Swapping residues in an antibody against PrsA

The target is the PpiC domain of the foldase protein PrsA from Clostridium botulinum.

Target sequence: PNTMNVSHILVKTEDEAKKVKKRLDAKEDFAKVAKEVSQDGSKDKGGLLGDISYSDSNLDPTFLKAAIALKEGAISNPVHTQFGYHIIKINS

Starting antibody Fv, with its heavy chain (HC) and light chain (LC) each numbered sequentially: VH: EVQLVQSGAEVKKPGESLKISCKGSGYDFTSSIIGWVRQMPGKGLEWMGIIFFDNGEIRYSPSFQGQVTISADKSITTAYLQWSSLKASDTAMYYCARRDGIDSSSYWGQGTLVTVSS VL: DIVMTQTPLSSPVTLGQPASISCRSSQSVYGMFFGDVLSWLQQRPGQPPRLLIYDVSKRYSGVPDRFSGSGAGTDFTLKISRVEAEDVGVYYCMQLKQLPITFGGGTKVEIK

Modelled complex:
Amino acid sequence: PNTMNVSHILVKTEDEAKKVKKRLDAKEDFAKVAKEVSQDGSKDKGGLLGDISYSDSNLDPTFLKAAIALKEGAISNPVHTQFGYHIIKINS
Amino acid sequence: EVQLVQSGAEVKKPGESLKISCKGSGYDFTSSIIGWVRQMPGKGLEWMGIIFFDNGEIRYSPSFQGQVTISADKSITTAYLQWSSLKASDTAMYYCARRDGIDSSSYWGQGTLVTVSS
Amino acid sequence: DIVMTQTPLSSPVTLGQPASISCRSSQSVYGMFFGDVLSWLQQRPGQPPRLLIYDVSKRYSGVPDRFSGSGAGTDFTLKISRVEAEDVGVYYCMQLKQLPITFGGGTKVEIK
């Protein structure tokens, strides 16, 4: 497919991101965790970013590379960008 | 009161090495991103690169890749900019700036004037 | 790289009169996480730059309300409604959407 549906949680520190990953690995609801802790505007939508092209020029290249490497339903380890640390989920 | 204090002005000759510093205080800098900006005499601002204190990752501007070395000592919350062999064209004011990637806050050091002349 | 083009290069103004500075980017500075990631810096004579405006239009703490920012996409404007003597200096736009971070060439505001 030419796009992927992506959610993320953005936090300031690697330690915070690792805690988020542990909560999600423990099957806490992604949208709930995002609303609780994410520093990004998408937090109000449970971290949903929507459909993202594999060549999206509006997205940080490090973020995009990490998202492309994930399987559907997968949740990334912490991804470090100039904006902080992301936990990325591929919804579809 | 976040502060970035830079090392003092330098007068050097072409071919000499130099390492200047930027020490952060007044906040936990262990997750900070420190950038370096050059301002040549009478000119505008040029972004040189950034270093992430938490893991030491560096991202250079293409114009400065291979021209300078950015580094840090996390234990003393200090970032460094260094040249192995200065050129007269390196004469400029050098600023460090801190940005929390999520916060739009911006803190700038006072600048370090580097003069390279024979 | 995103090229930032500022106009005018110099803006001599009479005290109390408005100043308007334009910044145009070579491509969108819209960052998916934070909208348009465009800031304005002020550099007074002999001083380091300081942040005036972030996220296009939000004034940084302590910045007087005579400074305002506007714009979207690739066209952005900084306005000073009534220029005061302390506003003399060089103003830069800066995009933070992607690396490398890039600045406009600067606009010198001075009292005539």
């Amino acid at each position: 497919p030419n796009t992927m549906n992506v959610s993320h949680i953005l936090v300031k520190t690697e330690d915070e991101a690792k805690k988020v990953k542990k909560r999600l690995d423990a099957k806490e609801d992604f949208a709930k965790v995002a609303k609780e802790v994410s520093q990004d505007g998408s937090k109000d939508k449970g971290g949903l970013l929507g459909d993202i092209s594999y060549s999206d020029s509006n997205l940080d290249p490090t973020f995009l590379k990490a998202a492309i490497a994930l399987k559907e339903g997968a949740i990334s380890n912490p991804v470090h960008t100039q904006f902080g640390y992301h936990i990325i989920k591929i919804n579809s | 009161e976040v502060q970035l204090v830079q090392s003092g002005a330098e007068v050097k000759k072409p071919g000499e090495s130099l390492k200047i510093s930027c020490k952060g205080s007044g906040y936990d800098f262990t997750s900070s991103i420190i950038g370096w900006v050059r301002q040549m005499p009478g000119k505008g601002l040029e972004w040189m690169g950034i270093i992430f204190f938490d893991n030491g990752e560096i991202r250079y501007s293409p114009s400065f890749q291979g021209q300078v070395t950015i580094s840090a000592d996390k234990s003393i919350t200090t970032a460094y900019l260094q040249w192995s062999s200065l050129k007269a064209s390196d004469t400029a004011m050098y600023y460090c700036a801190r940005r929390d990637g999520i916060d739009s806050s911006s803190y700038w050091g006072q600048g370090t004037l580097v003069t390279v002349s024979s | 790289d995103i090229v930032m083009t500022q106009t005018p290069l110099s803006s001599p103004v009479t005290l109390g009169q408005p100043a308007s500075i334009s910044c145009r980017s070579s491509q969108s500075v819209y960052g998916m996480f934070f909208g348009d990631v465009l800031s304005w810096l002020q550099q007074r004579p002999g001083q380091p730059p300081r942040l005036l405006i972030y996220d296009v239009s939000k004034r940084y703490s302590g910045v007087p309300d005579r400074f305002s920012g506007s714009g979207a996409g690739t066209d952005f404007t900084l306005k000073i409604s009534r220029v005061e003597a302390e506003d003399v200096g060089v103003y830069y736009c800066m995009q933070l959407k992607q690396l490398p971070i890039t600045f406009g060439g600067g606009t010198k505001v001075e009292i005539k």

All the structures and binding outcomes here are computed predictions, and none has been measured.

The LC F33Y variant is predicted to be a weaker binder than the starting design. LC Phe33, in CDR-L1, nestles among the target's His8, Leu49, Leu59, Phe63, Phe83 and His86, a largely hydrophobic and aromatic pocket. Tyrosine adds a hydroxyl that may be costly to bury there, but the variant cannot be placed reliably on the target, so its contacts are unknown.

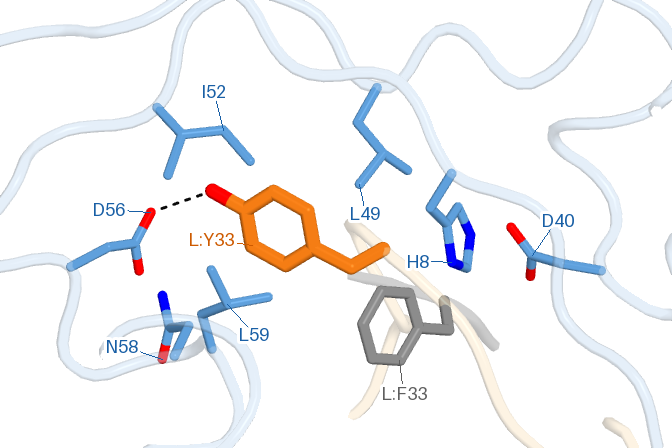
LC F33Y near target His8, Leu49 and Leu59, with the old side chain in gray, the new one in orange and target residues in blue. These views use one predicted model apiece and draw its polar contacts as dashes; the text goes by what most predictions agree on, which may be fewer bonds.

In the next design, HC R59N keeps predicted binding about steady. HC Arg59, in CDR-H2, hydrogen bonds to target Thr62, while the shorter asparagine finds no lasting partner. Elsewhere, HC Ser31 gains hydrogen bonds to target His80 and Tyr85, and HC Phe52 comes away from target Gln82. The gains and losses may roughly cancel, and the swap is not kept.

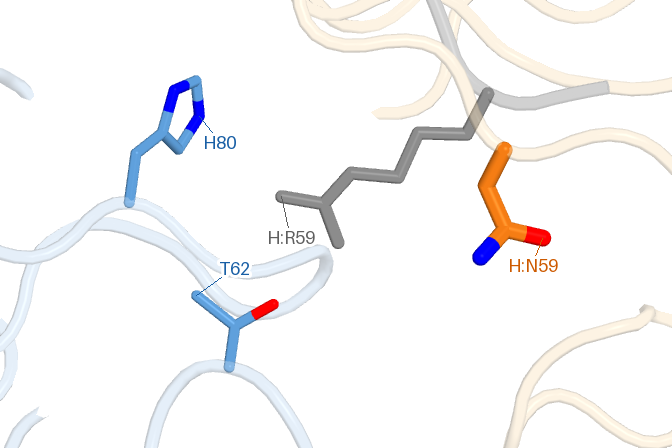
HC R59N with target Thr62 and His80.

HC S31E + LC F33H makes predicted binding weaker. HC Ser31 only brushes target Lys12 and Thr13, and glutamate brings more bulk and a negative charge to that edge. Histidine offers the pocket around LC Phe33 a smaller, more polar ring. The model settles on no clear arrangement for this pair, and either swap could be responsible.

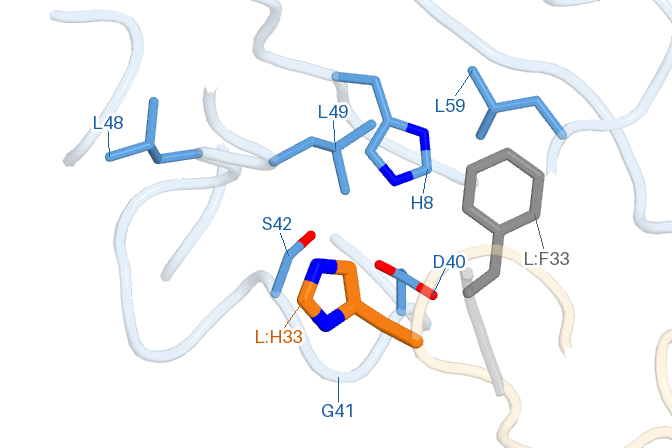
LC F33H with target residues including His8, Asp40, Leu49 and Leu59.

HC N55D + LC L96S is computed to be unfavorable for binding. In the starting design, HC Asn55 grazes target His80, and the backbone of LC Leu96 hydrogen bonds to target Gln82. The neighboring HC Asp54 already lies near target Glu14, so another acid could add repulsion. That remains a guess, because the new complex is too uncertain to read and the swaps come together.

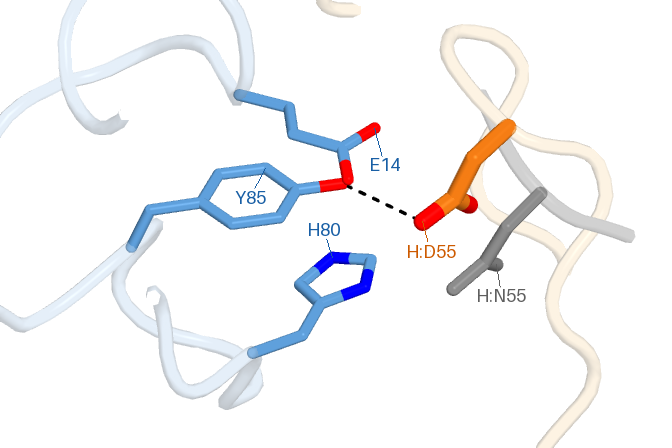
HC N55D with target Glu14, His80 and Tyr85.

The HC G101T + LC F33N variant is probably a weaker binder than the starting design, according to the prediction. HC Gly101, in CDR-H3, makes glancing contact with target Gln82 and Phe83, and threonine would demand more room and allow less backbone freedom. Asparagine at LC position 33 removes the ring that fills the hydrophobic pocket. Both are plausible costs, though there is no dependable structure to check them against.

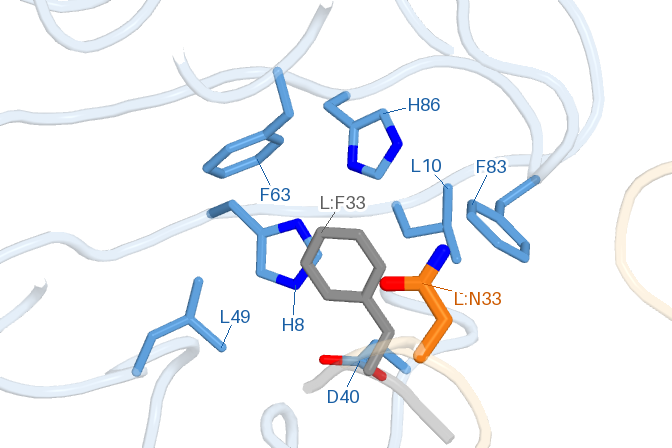
LC F33N with target residues including Leu49, Phe63, Phe83 and His86.

Here LC M32L + LC F33Y lowers predicted binding. LC Met32 lies against target Leu49, Ile52 and Leu59. Leucine is also hydrophobic, but its branched shape may fit that surface less easily than flexible methionine. The new contacts are unresolved, so all this shows is that leucine does not rescue the tyrosine. The starting sequence is still the best design so far.

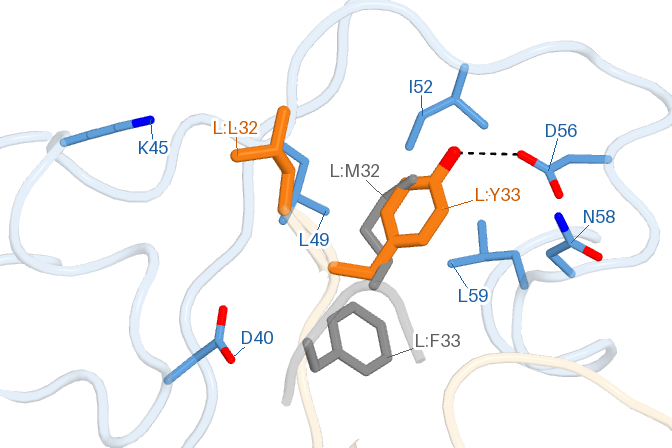
LC M32L + LC F33Y with target residues including Leu49, Ile52 and Leu59.

LC V37L makes predicted binding stronger. LC Val37, in CDR-L1, has no consistent contact with the target, whereas leucine, one carbon longer, reaches the ring of target Phe83. The likely benefit is extra hydrophobic packing on a residue that this loop already uses. The swap is carried forward.

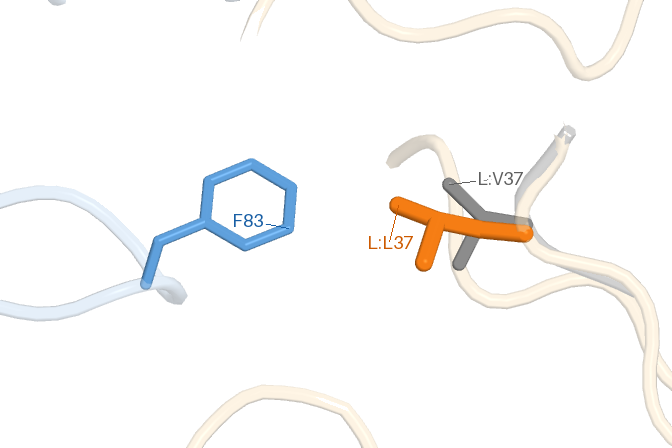
LC V37L with target Phe83.

On that background, LC G31I + LC F33Y is favorable for modelled binding. LC Gly31 only skims target Asn58, while isoleucine supplies a hydrophobic side chain that rests on target Leu59, a contact LC Met32 gives up. Before the swaps, LC Phe33 fills its pocket, touches target Asp40 and shares a backbone hydrogen bond with target Gly41. The tyrosine instead lies against target Gly41, Ser42 and Leu49, a more polar setting that may suit its hydroxyl.

Since tyrosine fares poorly in the earlier designs, its effect may depend on its neighbors, or the isoleucine may simply outweigh its cost. Neither swap can take the credit alone, and both join the best design so far.

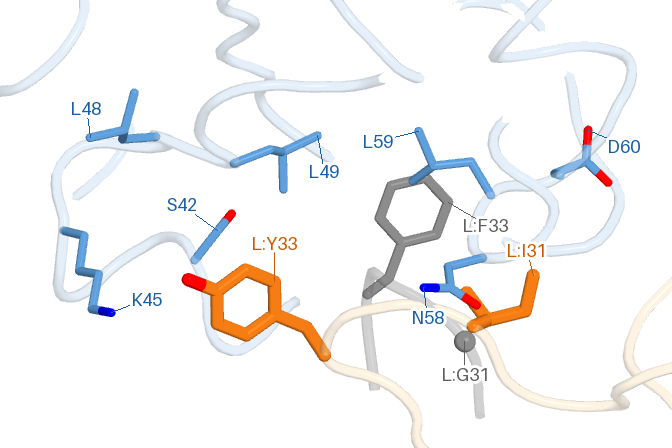
LC G31I + LC F33Y with target residues including Ser42, Leu49, Asn58 and Leu59.

The HC D100Y + LC S28I variant is expected to bind more weakly than the best design so far. HC Asp100, in CDR-H3, forms a salt bridge with target Lys12. Tyrosine still touches the lysine and hydrogen bonds to it, but cannot pair with its charge. LC Ser28 has no regular partner, and isoleucine there hardly reaches target Asn58. Among other shifts, HC Arg99 gains contact with target Gln82, while LC Lys97 loses its hydrogen bond to the backbone of target Ser57.

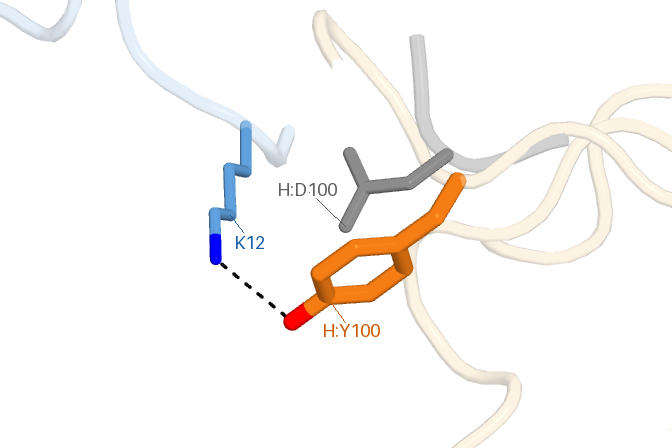
HC D100Y, from the paired design, with target Lys12.

On its own, HC D100Y also lowers predicted binding, so the previous loss needs no help from LC S28I. The salt bridge to target Lys12 again gives way to a hydrogen bond. HC Asn55 gains a hydrogen bond to target His80, but HC Asp54 loses one to the backbone of target Glu14. The simplest reading of both designs is that a negative charge suits this lysine better than a bulky neutral ring. HC Asp100 stays.

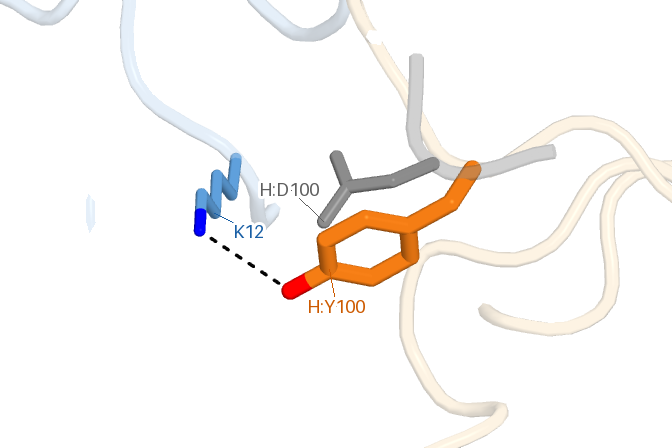
HC D100Y, as a single swap, with target Lys12.

HC I102P makes modelled binding weaker. HC Ile102, in CDR-H3, leans on target Leu10, Lys12 and Gln39, and the compact proline trades these for target Phe83. CDR-L1 responds too: LC Ile31 picks up target Asn58 and Phe83, LC Met32 regains target Leu59, and LC Tyr33 leaves target Gly41 and Ser42. Apparently the new packing does not repay what is lost, and this design is set aside.

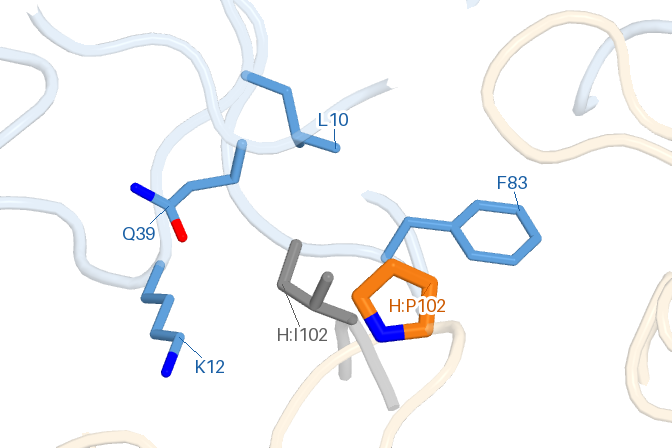
HC I102P with target Leu10, Lys12, Gln39 and Phe83.

HC I102P + LC L96S is predicted to be favorable for binding. Proline makes the same trade for target Phe83, and LC Ile31 and LC Met32 make the same gains. LC Leu96 has a backbone hydrogen bond to target Gln82, whereas serine sits only at the fringe of target Gln82 and Phe83.

Comparison with the previous design shows that LC L96S makes the difference when proline is present, although the contacts do not explain why. Perhaps a smaller side chain lets the loops settle around target Phe83. The benefit looks conditional, since the same serine is part of a losing pair with HC N55D. Both HC I102P and LC L96S are carried forward.

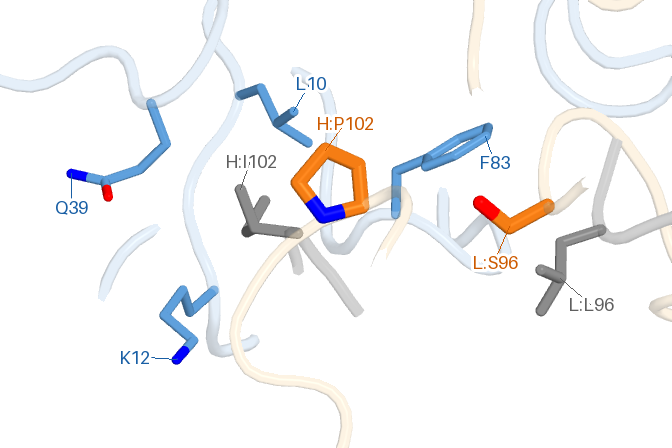
HC I102P + LC L96S with target Leu10, Lys12, Gln39 and Phe83.

The HC F52Q + HC N55M variant is predicted to be a far weaker binder than the best design so far. In CDR-H2, HC Phe52 presses against target His80 and Gln82, and HC Asn55 by now hydrogen bonds to target Tyr85. The swaps reverse those roles: glutamine hydrogen bonds to the backbone of target His80, and methionine packs against target Val79, His80 and Tyr85.

The antibody also shifts on the target. Hydrogen bonds from HC Glu57 to target His80 and from HC Arg99 to target Gln82 disappear, and HC Asp54 approaches the like charge of target Glu14. This wider disruption may explain the size of the loss, which cannot be assigned to either swap.

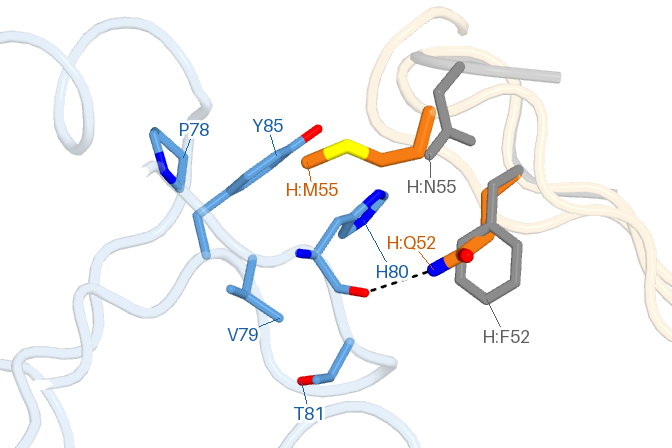
HC F52Q + HC N55M near target Val79, His80 and Tyr85, with the old binder laid onto the new pose.

Here HC N55S + LC Y30L sharply lowers predicted binding. The shorter serine loses the hydrogen bond from HC Asn55 to target Tyr85, and HC Asp54 loses its own bond to that tyrosine. Leucine preserves the contact of LC Tyr30 with target Asn58, but nearby LC Met32 replaces LC Ile31 against that residue, and LC Tyr33 loses a backbone hydrogen bond with target Gly41. Broken hydrogen bonds in either loop could be the cause, and neither swap is kept.

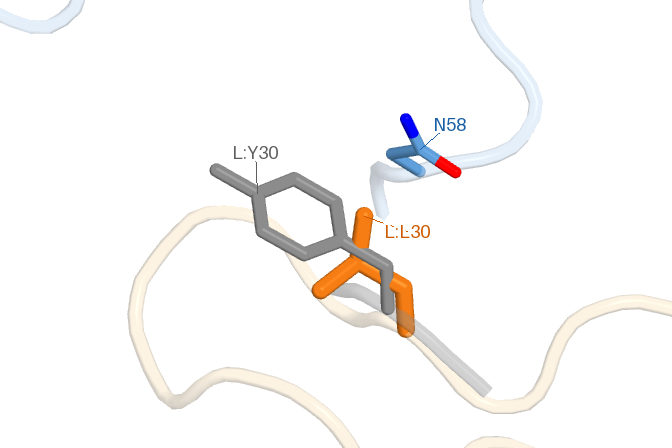
LC Y30L with target Asn58.

The best design overall carries HC I102P + LC G31I + LC F33Y + LC V37L + LC L96S. It is predicted to bind far better than the starting design, with moderate confidence in the modelled interface.

Final sequence: VH: EVQLVQSGAEVKKPGESLKISCKGSGYDFTSSIIGWVRQMPGKGLEWMGIIFFDNGEIRYSPSFQGQVTISADKSITTAYLQWSSLKASDTAMYYCARRDGPDSSSYWGQGTLVTVSS VL: DIVMTQTPLSSPVTLGQPASISCRSSQSVYIMYFGDLLSWLQQRPGQPPRLLIYDVSKRYSGVPDRFSGSGAGTDFTLKISRVEAEDVGVYYCMQSKQLPITFGGGTKVEIK

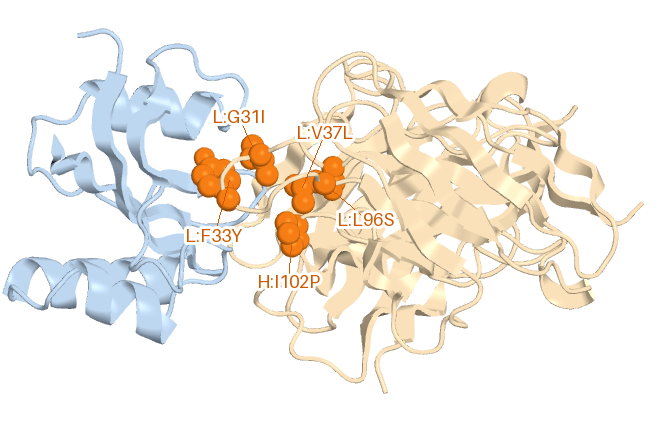
The whole final complex, with the target in pale blue, the binder in pale orange and the side chains that differ from the start as orange spheres.

Against this target, the predictions favor a hydrophobic CDR-L1 and close packing around target Phe83. LC Ile31, LC Phe34, LC Leu37 and HC Pro102 all meet that ring, while LC Met32 covers target Leu49, Ile52 and Leu59. LC position 33 appears to want a large aromatic side chain: in the final model, its tyrosine occupies the original phenylalanine pocket and pairs its backbone with target Gly41. Context matters, because that tyrosine succeeds only alongside LC Ile31 and LC Leu37, and the proline only alongside the small LC Ser96.

Around target His80, Gln82 and Tyr85, the predictions favor an aromatic ring at HC Phe52 and hydrogen bonding side chains at HC Asp54, HC Asn55, HC Glu57 and HC Arg99, with LC Lys97 and LC Leu99 also holding target Gln82. They prefer aspartate to tyrosine at HC position 100, although its salt bridge to target Lys12 is not among the final contacts. They argue against smaller polar residues at LC position 33 and against disturbing HC Phe52 or HC Asn55, with the caution that those warnings all come from paired swaps.